# Problems in Binding a Sugar-Transporter Subunit: One Nanobody, One Mutation Set at a Time

A lone histidine on a strand, ringed by greasy side chains and a few acids, marks the surface studied here. It belongs to the PTS sugar transporter subunit IIA from Acholeplasmataceae, and the binder is a nanobody. Structures and outcomes alike are computed, not measured: each mutation is judged by how a structure prediction model rates the interface with and without it. Whether any of these designs really binds is unknown.

Target sequence: MNIFKETHIYLDLAIENKQALFNFIGDELKKLGRVTESKDFVRALNKRESEISTGIGDGLAIPHALDTSVLFPTVLYMRLKEPIAYEALDQKPVQEIFSIAMPNSYQKEHLEILSKIANLYLDDATKEALQAANTASKVYQLLSKTLK

Starting nanobody: QVQLQESGGGLVMTGGSLRLSCAVSGRTPFLNEMAWFRQAPGKEREFVSGMNFLGLLTYSADSVKDRFTISRDKTKNTVYLQMNSLKPEDTAVYYCAAGRRLGPEIPTEPEDYAYWGQGTQVTVSS

In silico complex, binder last:
């Protein structure tokens, strides 16, 4: 089961705020058959977010959770039409989101994916190429090796 | 360019406490793996304690696990090392390190970390 597919990529997404983003994530994961209930995963996202902000800087957030509602490991990539307030660690708004949903037994894989995503943004060339990609196909081409 | 800056070192008596801080400065991306290492004169740099920030996971070397606690600032990409019950054997230069390696959950080898601070001296006197 592929954790990252071209259908997991959302560009030019209109989202009003952080909670609306989390609700969108839950609804899309449910639509994709990846979680049992949208609201259960949203609750897990909020619980994780309350520990430490997942807005890690430079406009990037990685809302993520392990939860019993997750049926299959899943990564989503979202680029917002306009940045939103997120209470990110650098106090800047967020416009790019990787969201990670993992079954509870996947802690090691969860940590590996988190590290891969955080490390992508250490390389300016990779970050710029991703941000310049305007189609789901191009974004998928850039990310599929890293997230496989 | 990632720049790490340690602070909080100094002279302390045996049994005392110090708290070290490691701040990330400059226009730097978030660093998910961060750790403390130390180096006493004539010895190799050794792992003290490390953290996977997003995974909310910490690990400390056996020699310090009951006395040293790694933690982080809730709102900043800043890592702390709380050192209690200090012994003369803890005397060393303490280095903050940040990872780029996609290895184990908390890497413990110096080669696993790409970025290093200049170090802060901790001296424990009897």

Residues are numbered sequentially along each chain. The histidine is the target's H64. Near it lie I52, I56, I62 and L114, with R48 and E51 on one helix and S115, A118 and N119 on another. The acids D58 and D90 sit in loops. In the starting model, the binder's CDR2 residue L54 rests against H64 and L114, while CDR1 and CDR3 reach towards the helix carrying S115 and N119.

## Trial 1: F30W/E33N/L57K/L102F

Before F30W/E33N/L57K/L102F goes into the starting design, decide: does it hurt binding to the target?

Prediction: Yes, binding suffers, by a plain margin, and the starting design remains the best design so far.

In CDR1, F30 lies against the target's I56 and A118, and E33 hydrogen-bonds to S115. L57 in CDR2 only grazes L111, and L102 in CDR3 covers K116 and N119. The model cannot place the variant with confidence, so its new contacts cannot be read. Putting a charged lysine near greasy L111 may be unhelpful, but four mutations arrive together and none can be singled out.

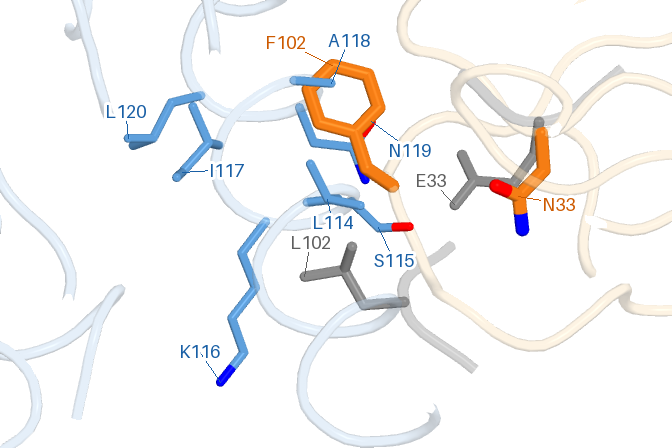
Close-up of L102F and E33N laid onto the earlier design's pose, old side chains gray, new ones orange and target residues blue, including S115, K116 and N119. The close-ups each come from a single predicted structure, whose polar contacts are dashed; the discussion ignores those that don't recur across predictions.

## Trial 2: F53L/R101N

Is binding to the target preserved, improved or reduced when the best design so far takes on F53L/R101N?

Prediction: Preserved. The two rank about level, and the best design so far is unchanged.

F53, in CDR2, rests on the target's I52 and L89; L53 merely grazes R48 and L89. In CDR3, R101 has only a light touch on N119, and N101 has no steady contact. The interface looks thinner, yet the ranking holds, and the contacts do not explain why.

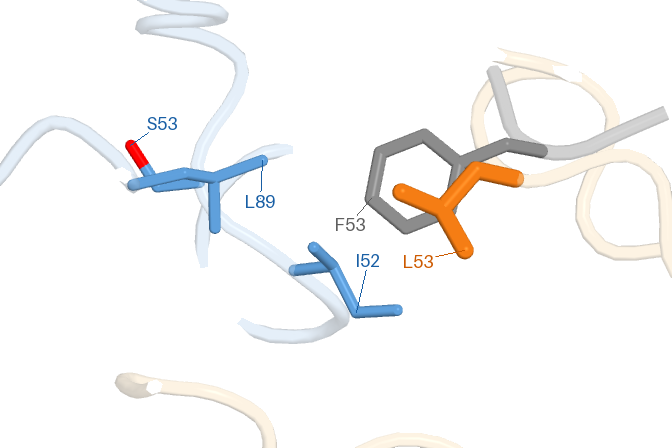
Close-up of F53L with the target's I52, S53 and L89.

## Trial 3: L56F

Predict the outcome of L56F, made alone in the best design so far, on complex formation with the target.

Prediction: Complex formation is predicted to be plainly disfavoured, so the mutation is not carried forward.

L56 is a CDR2 residue lying across the target's R48 and E51, where its greasy chain can cover the carbon portions of both. With phenylalanine the model loses confidence in the placement. The larger, rigid ring may be harder to accommodate here, though no reliable new contact shows this directly.

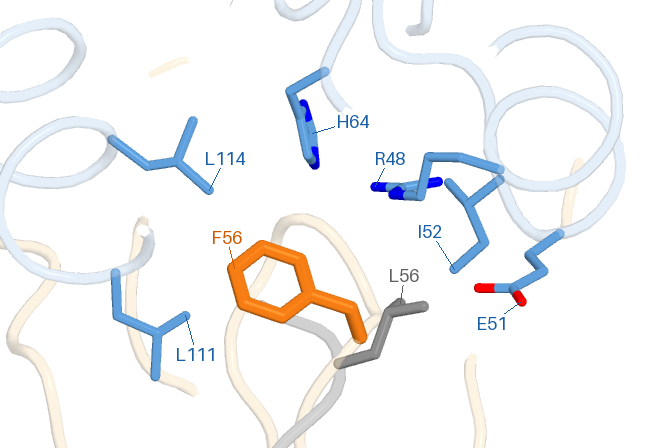
Close-up of L56F with the target's R48, E51, I52, H64, L111 and L114.

## Trial 4: P29A

Assuming the P29A variant were built, would it beat the best design so far at binding the target?

Prediction: Most likely, yes, and by a large margin. P29A becomes the best design so far.

P29, in CDR1, leans on the target's L122. After the mutation the whole pose shifts, and A29 sits against G57, D58 and D90 instead. Nearby, the binder's R27 forms a salt bridge with D58, and F30 gains a backbone-to-backbone hydrogen bond with I56 as well as contact with G57. A plausible inference is that small alanine lets CDR1 settle close to this loop. Since the mutation is alone, the gain is its own.

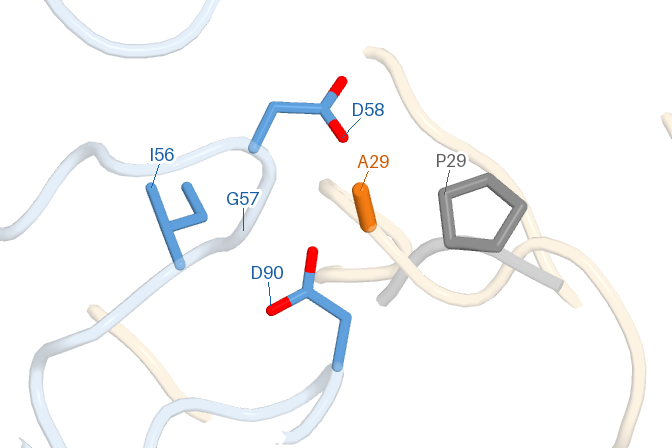
Close-up of P29A, the old binder laid onto the new pose, with the target's I56, G57, D58 and D90.

## Trial 5: T28I/P104L

In what direction, if any, would T28I/P104L move the best design so far in binding to the target?

Prediction: Downward, plainly. The P29A design stays in front.

Both new side chains gain contact. In CDR1, T28 grazes the target's L89 and D90, whereas I28 rests on them; in CDR3, P104 grazes L111 and S115, whereas L104 covers L111 and E112. L102 also gains contacts with S115, N119 and L122. Against that, A29 loses D90, L54 loses H64 and L57 loses L111. Those losses may outweigh the gains, but the contacts do not settle it.

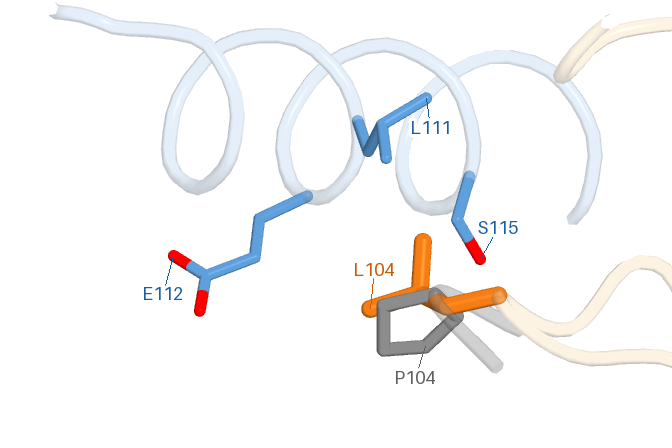
Close-up of P104L with the target's L111, E112 and S115.

## Trial 6: N32L/G55A

Before N32L/G55A is added to the best design so far, decide: does it hurt binding to the target?

Prediction: No, it actually helps, by a plain margin. N32L/G55A is carried forward as the new best design so far.

In the current pose N32, in CDR1, only grazes the target's I56 and L89; L32 rests firmly on I56. G55, in CDR2, grazes L111 and L114, and A55 does the same. Replacing a polar side chain with a greasy one beside isoleucine is a likely contributor, but the two mutations are not separated. The gain comes despite A29 losing D90 and F53 losing I52.

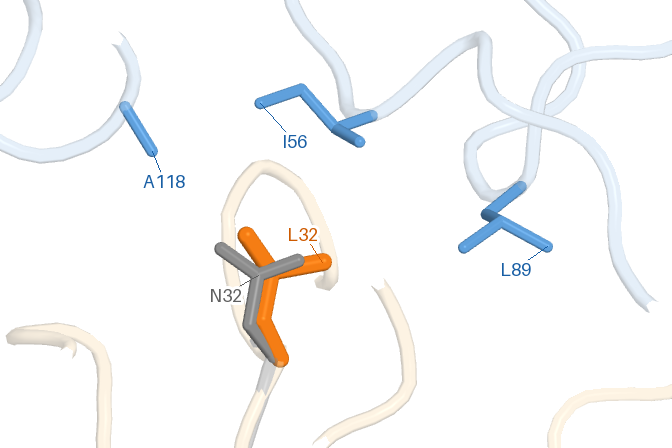
Close-up of N32L with the target's I56, L89 and A118.

## Trial 7: L54F

Is binding to the target preserved, improved or reduced following L54F in the best design so far?

Prediction: Reduced, plainly. L54 is retained.

This CDR2 position keeps its backbone hydrogen bonds to the target's R48 and H64. The side chain, which as leucine touches H64 and L114, now also reaches T54, I56 and I62. Elsewhere, F53 loses a backbone hydrogen bond to R48, L56 loses I52, and G103 loses a backbone hydrogen bond to S115. The bulkier ring may win its extra contacts at its neighbours' expense.

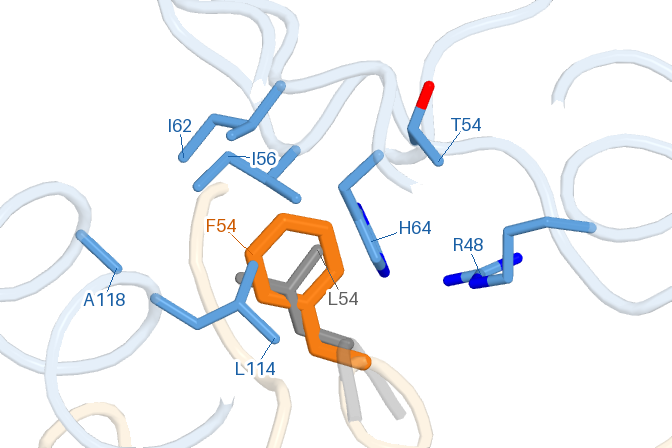
Close-up of L54F with the target's R48, T54, I56, I62, H64, L114 and A118.

## Trial 8: R27H/A55M/L102F/G103S

Predict the outcome of R27H/A55M/L102F/G103S, made in the best design so far, on complex formation with the target.

Prediction: Complex formation is predicted to be essentially unaffected, so the best design so far stands.

R27 and H27 both only graze the target's D58. M55 reaches L111, L114 and S115 more fully than A55. F102 trades S115 for N119 and L122, keeping A118 and the backbone hydrogen bond to N119. S103 loses the backbone hydrogen bond that G103 makes to S115. Gains and losses may cancel, though the combination hides each mutation's share.

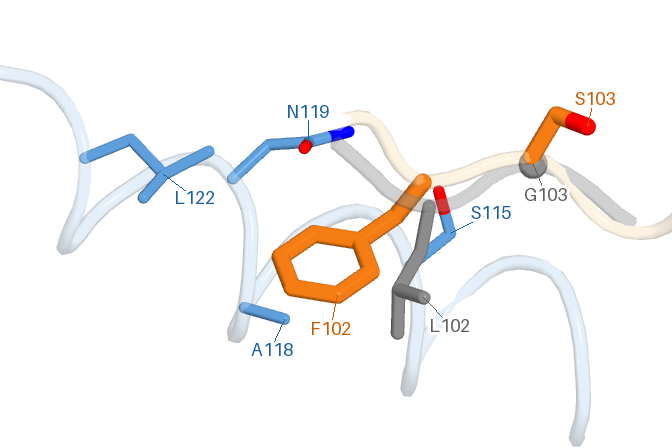
Close-up of L102F and G103S with the target's S115, A118, N119 and L122.

## Trial 9: L32F/M51L/L56S/R101L

Assuming the L32F/M51L/L56S/R101L variant were built, would it beat the best design so far at binding the target?

Prediction: Probably not; it would fall far short, and nothing is carried forward.

F32 keeps the target's I56 and adds A118. L51 loses M51's light touch on I52, and L101 exchanges N119 for L122. At position 56, leucine covers R48, E51 and I52; serine hydrogen-bonds to R48 and E51 but gives up I52. Losing greasy cover there may cost more than the polar bonds return, but the blame cannot be assigned within this group.

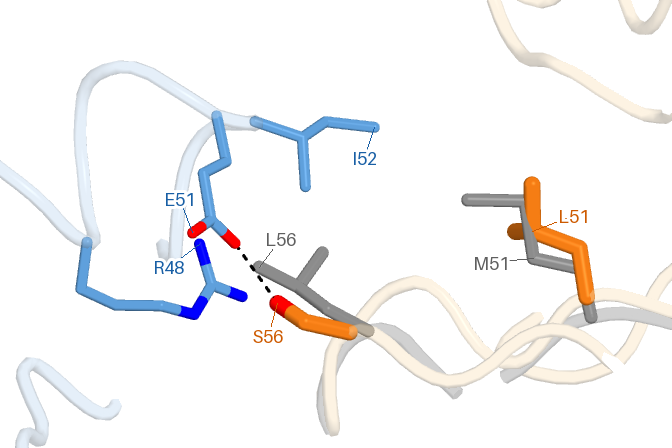
Close-up of L56S and M51L with the target's R48, E51 and I52.

## Trial 10: L54Y/P104M

In what direction, if any, would L54Y/P104M move the best design so far in binding to the target?

Prediction: Downward, by a large margin. The best design so far is unchanged.

Y54 touches the target's I56, I62, H64 and L114 but loses the backbone hydrogen bond to H64, keeping the one to R48. M104 gains L111 and E112, while G103 loses its backbone hydrogen bond to S115. A large, partly polar tyrosine may suit this greasy patch poorly, though P104M shares the result.

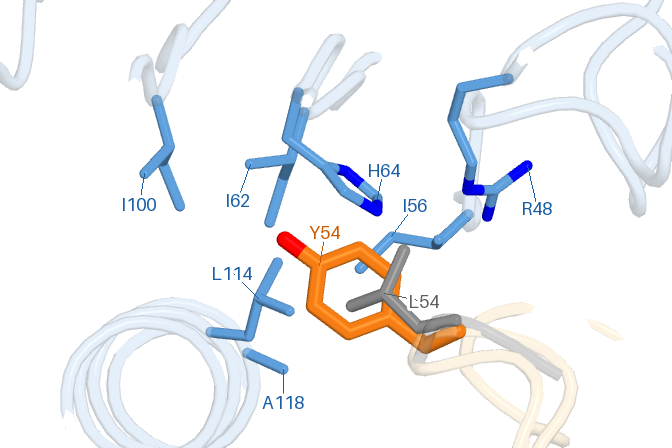
Close-up of L54Y with the target's R48, I56, I62, H64, I100, L114 and A118.

## Trial 11: F30L/A55V/L57M/L102N

Before F30L/A55V/L57M/L102N enters the best design so far, decide: does it hurt binding to the target?

Prediction: Yes, binding suffers badly, and the best design so far stays in place.

F30 touches the target's I56, G57, D58, L60, Y121 and L122; L30 keeps only I56, Y121 and L122. V55 gains L111, but M57 loses L57's hold on it. N102 adds a hydrogen bond to N119 and loses S115. The smaller side chain at 30 covers less surface, a possible part of the loss among four mutations.

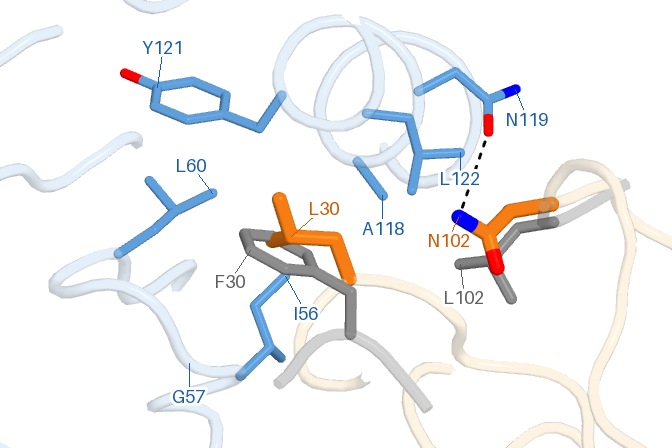
Close-up of F30L and L102N with the target's I56, G57, L60, A118, N119, Y121 and L122.

## Trial 12: F30G

Is binding to the target preserved, improved or reduced when F30G is made alone in the best design so far?

Prediction: Reduced, plainly. F30 remains.

Glycine has no side chain to replace the phenylalanine ring, and G30 makes no steady contact. The backbone hydrogen bond with the target's I56 disappears too. As a single mutation, this indicates that F30 contributes to the predicted binding, probably through its broad greasy cover.

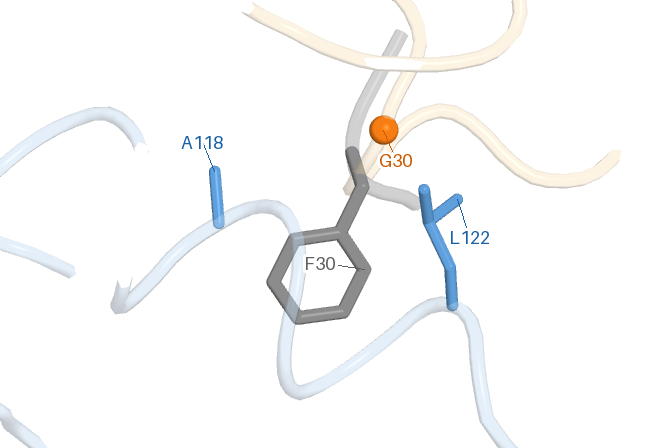
Close-up of F30G, the old binder laid onto the new pose, with the target's A118 and L122.

## Trial 13: L54K/L102F

Predict the outcome of L54K/L102F, made in the best design so far, on complex formation with the target.

Prediction: Complex formation is predicted to be strongly disfavoured, and neither mutation is kept.

L54 lies against the target's H64 and L114, and L102 against S115 and A118. The model finds no placement for the variant that it trusts, so new contacts cannot be described. A charged lysine in a largely greasy patch is a reasonable suspect, though L102F changes at the same time.

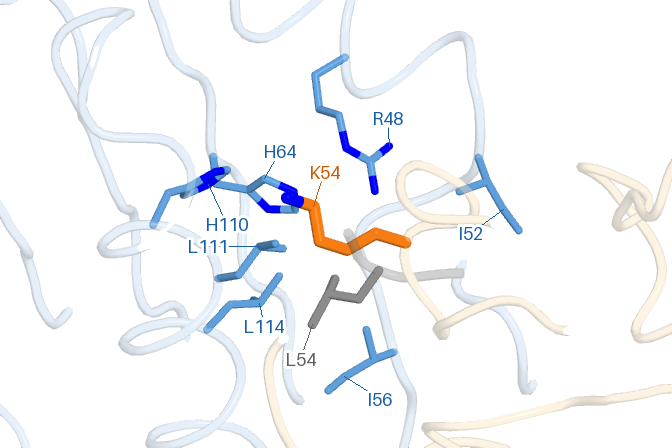
Close-up of L54K with the target's R48, I52, I56, H64, H110, L111 and L114.

## Trial 14: T28I/E33V/N52Q/P104L

Assuming the T28I/E33V/N52Q/P104L variant were built, would it beat the best design so far at binding the target?

Prediction: Most likely, yes, by a plain margin. All four mutations are carried forward in the new best design so far.

I28 rests on the target's D90, and L104 covers L111 and E112, where T28 and P104 only graze. V33, like E33 in this pose, makes no steady contact; Q52 lightly touches L111. F53 regains I52, while R101 loses N119. Added greasy contact may help. T28I/P104L fares worse in Trial 5, however, so its value seems to depend on the surrounding sequence or the companion mutations.

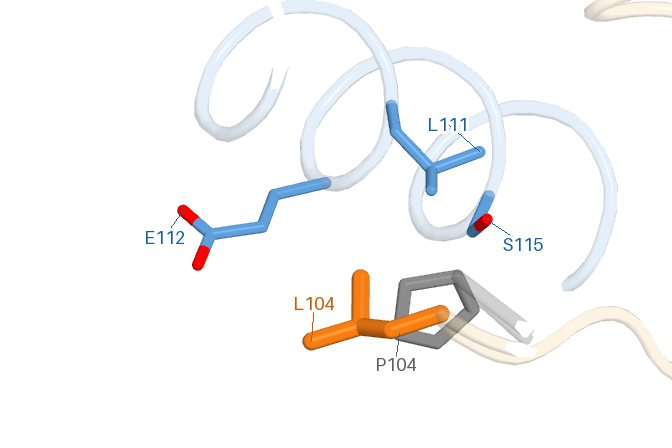
Close-up of P104L with the target's L111, E112 and S115.

## Trial 15: R27G/A29K

In what direction, if any, would R27G/A29K move the best design so far in binding to the target?

Prediction: Downward, plainly. R27 and A29 stay.

G27 loses R27's light touch on the target's D58. K29 keeps G57 and gains a salt bridge with D58, but its positive charge also lies close to the target's K127, and F30 loses L60. That like-charge repulsion may offset the new salt bridge, although the pair does not isolate A29K.

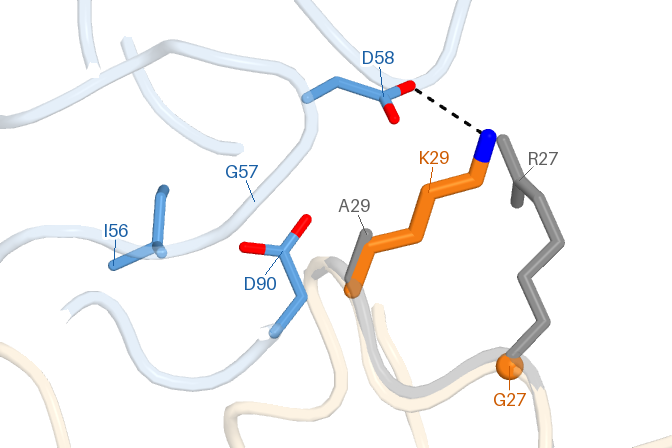
Close-up of A29K and R27G with the target's I56, G57, D58 and D90.

## Trial 16: L57V/R101I/L102T/L104M

Before L57V/R101I/L102T/L104M is added to the best design so far, decide: does it hurt binding to the target?

Prediction: Yes, binding suffers plainly, and the design from Trial 14 is kept.

V57 only grazes the target's L111, which L57 covers. I101 swaps L122 for S115. T102 loses all steady contact, including L102's backbone hydrogen bond to N119, while M104 keeps L111 and E112 and adds K108. F53 and G103 also lose contacts. Shorter or more polar side chains at 57 and 102 may leave gaps, but the effects are shared.

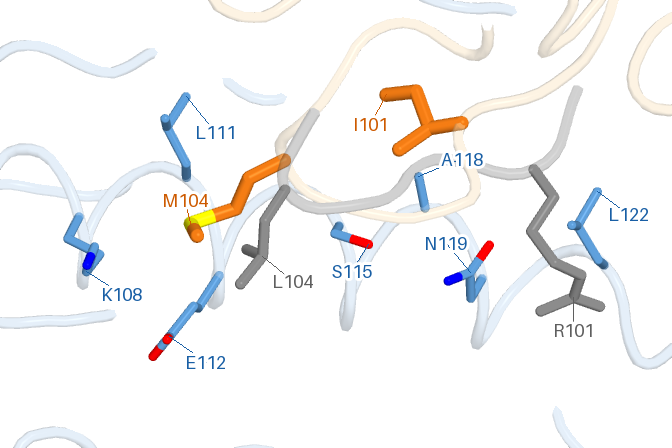
Close-up of L104M and R101I with the target's K108, L111, E112, S115, A118, N119 and L122.

## The best design overall

The best design overall is the one from Trial 14, combining P29A, N32L/G55A and T28I/E33V/N52Q/P104L. It is predicted to bind far better than the start.

Final nanobody: QVQLQESGGGLVMTGGSLRLSCAVSGRIAFLLVMAWFRQAPGKEREFVSGMQFLALLTYSADSVKDRFTISRDKTKNTVYLQMNSLKPEDTAVYYCAAGRRLGLEIPTEPEDYAYWGQGTQVTVSS

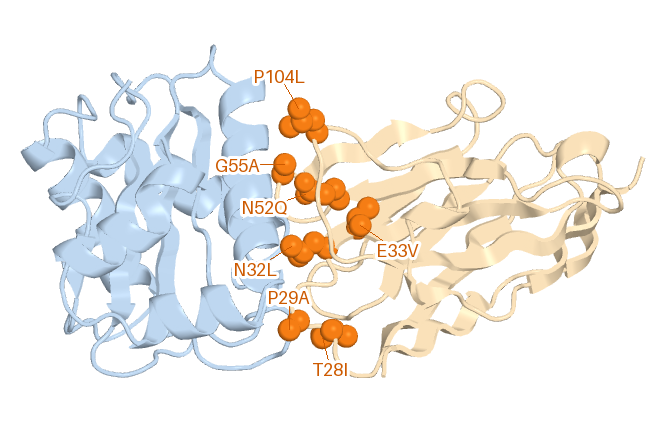
The whole final complex, target pale blue and binder pale orange, with side chains that differ from the start shown as orange spheres.

## What this target wants from a binder

The predictions favor a greasy, well-fitted surface around the target's H64, held by backbone hydrogen bonds at its edges. The clearest single-mutation lessons are a small alanine at 29, beside the G57 and D58 loop, and an aromatic phenylalanine at 30, spread over I56 and its neighbours. Leucine is favored at 54 against H64 and L114, and at 56 over R48, E51 and I52. Phenylalanine alone is worse at either position, and the polar or charged replacements tried there appear only in losing combinations.

Other lessons are less certain. Leucine at 32 suits I56, but its gain is shared with G55A. Leucine at 57 covers L111, and every replacement tried falls in a losing group. At 102, leucine is the safe choice: phenylalanine is neutral in one combination and part of losing ones elsewhere. I28 and L104 belong to the best design, yet do worse as a pair in an earlier background.

The predictions advise against extra bulk at 54 and 56, loss of the ring at 30, and lysine near the greasy patch. They also caution that more contacts do not guarantee a better design: a new side chain must fit without costing its neighbours their hold.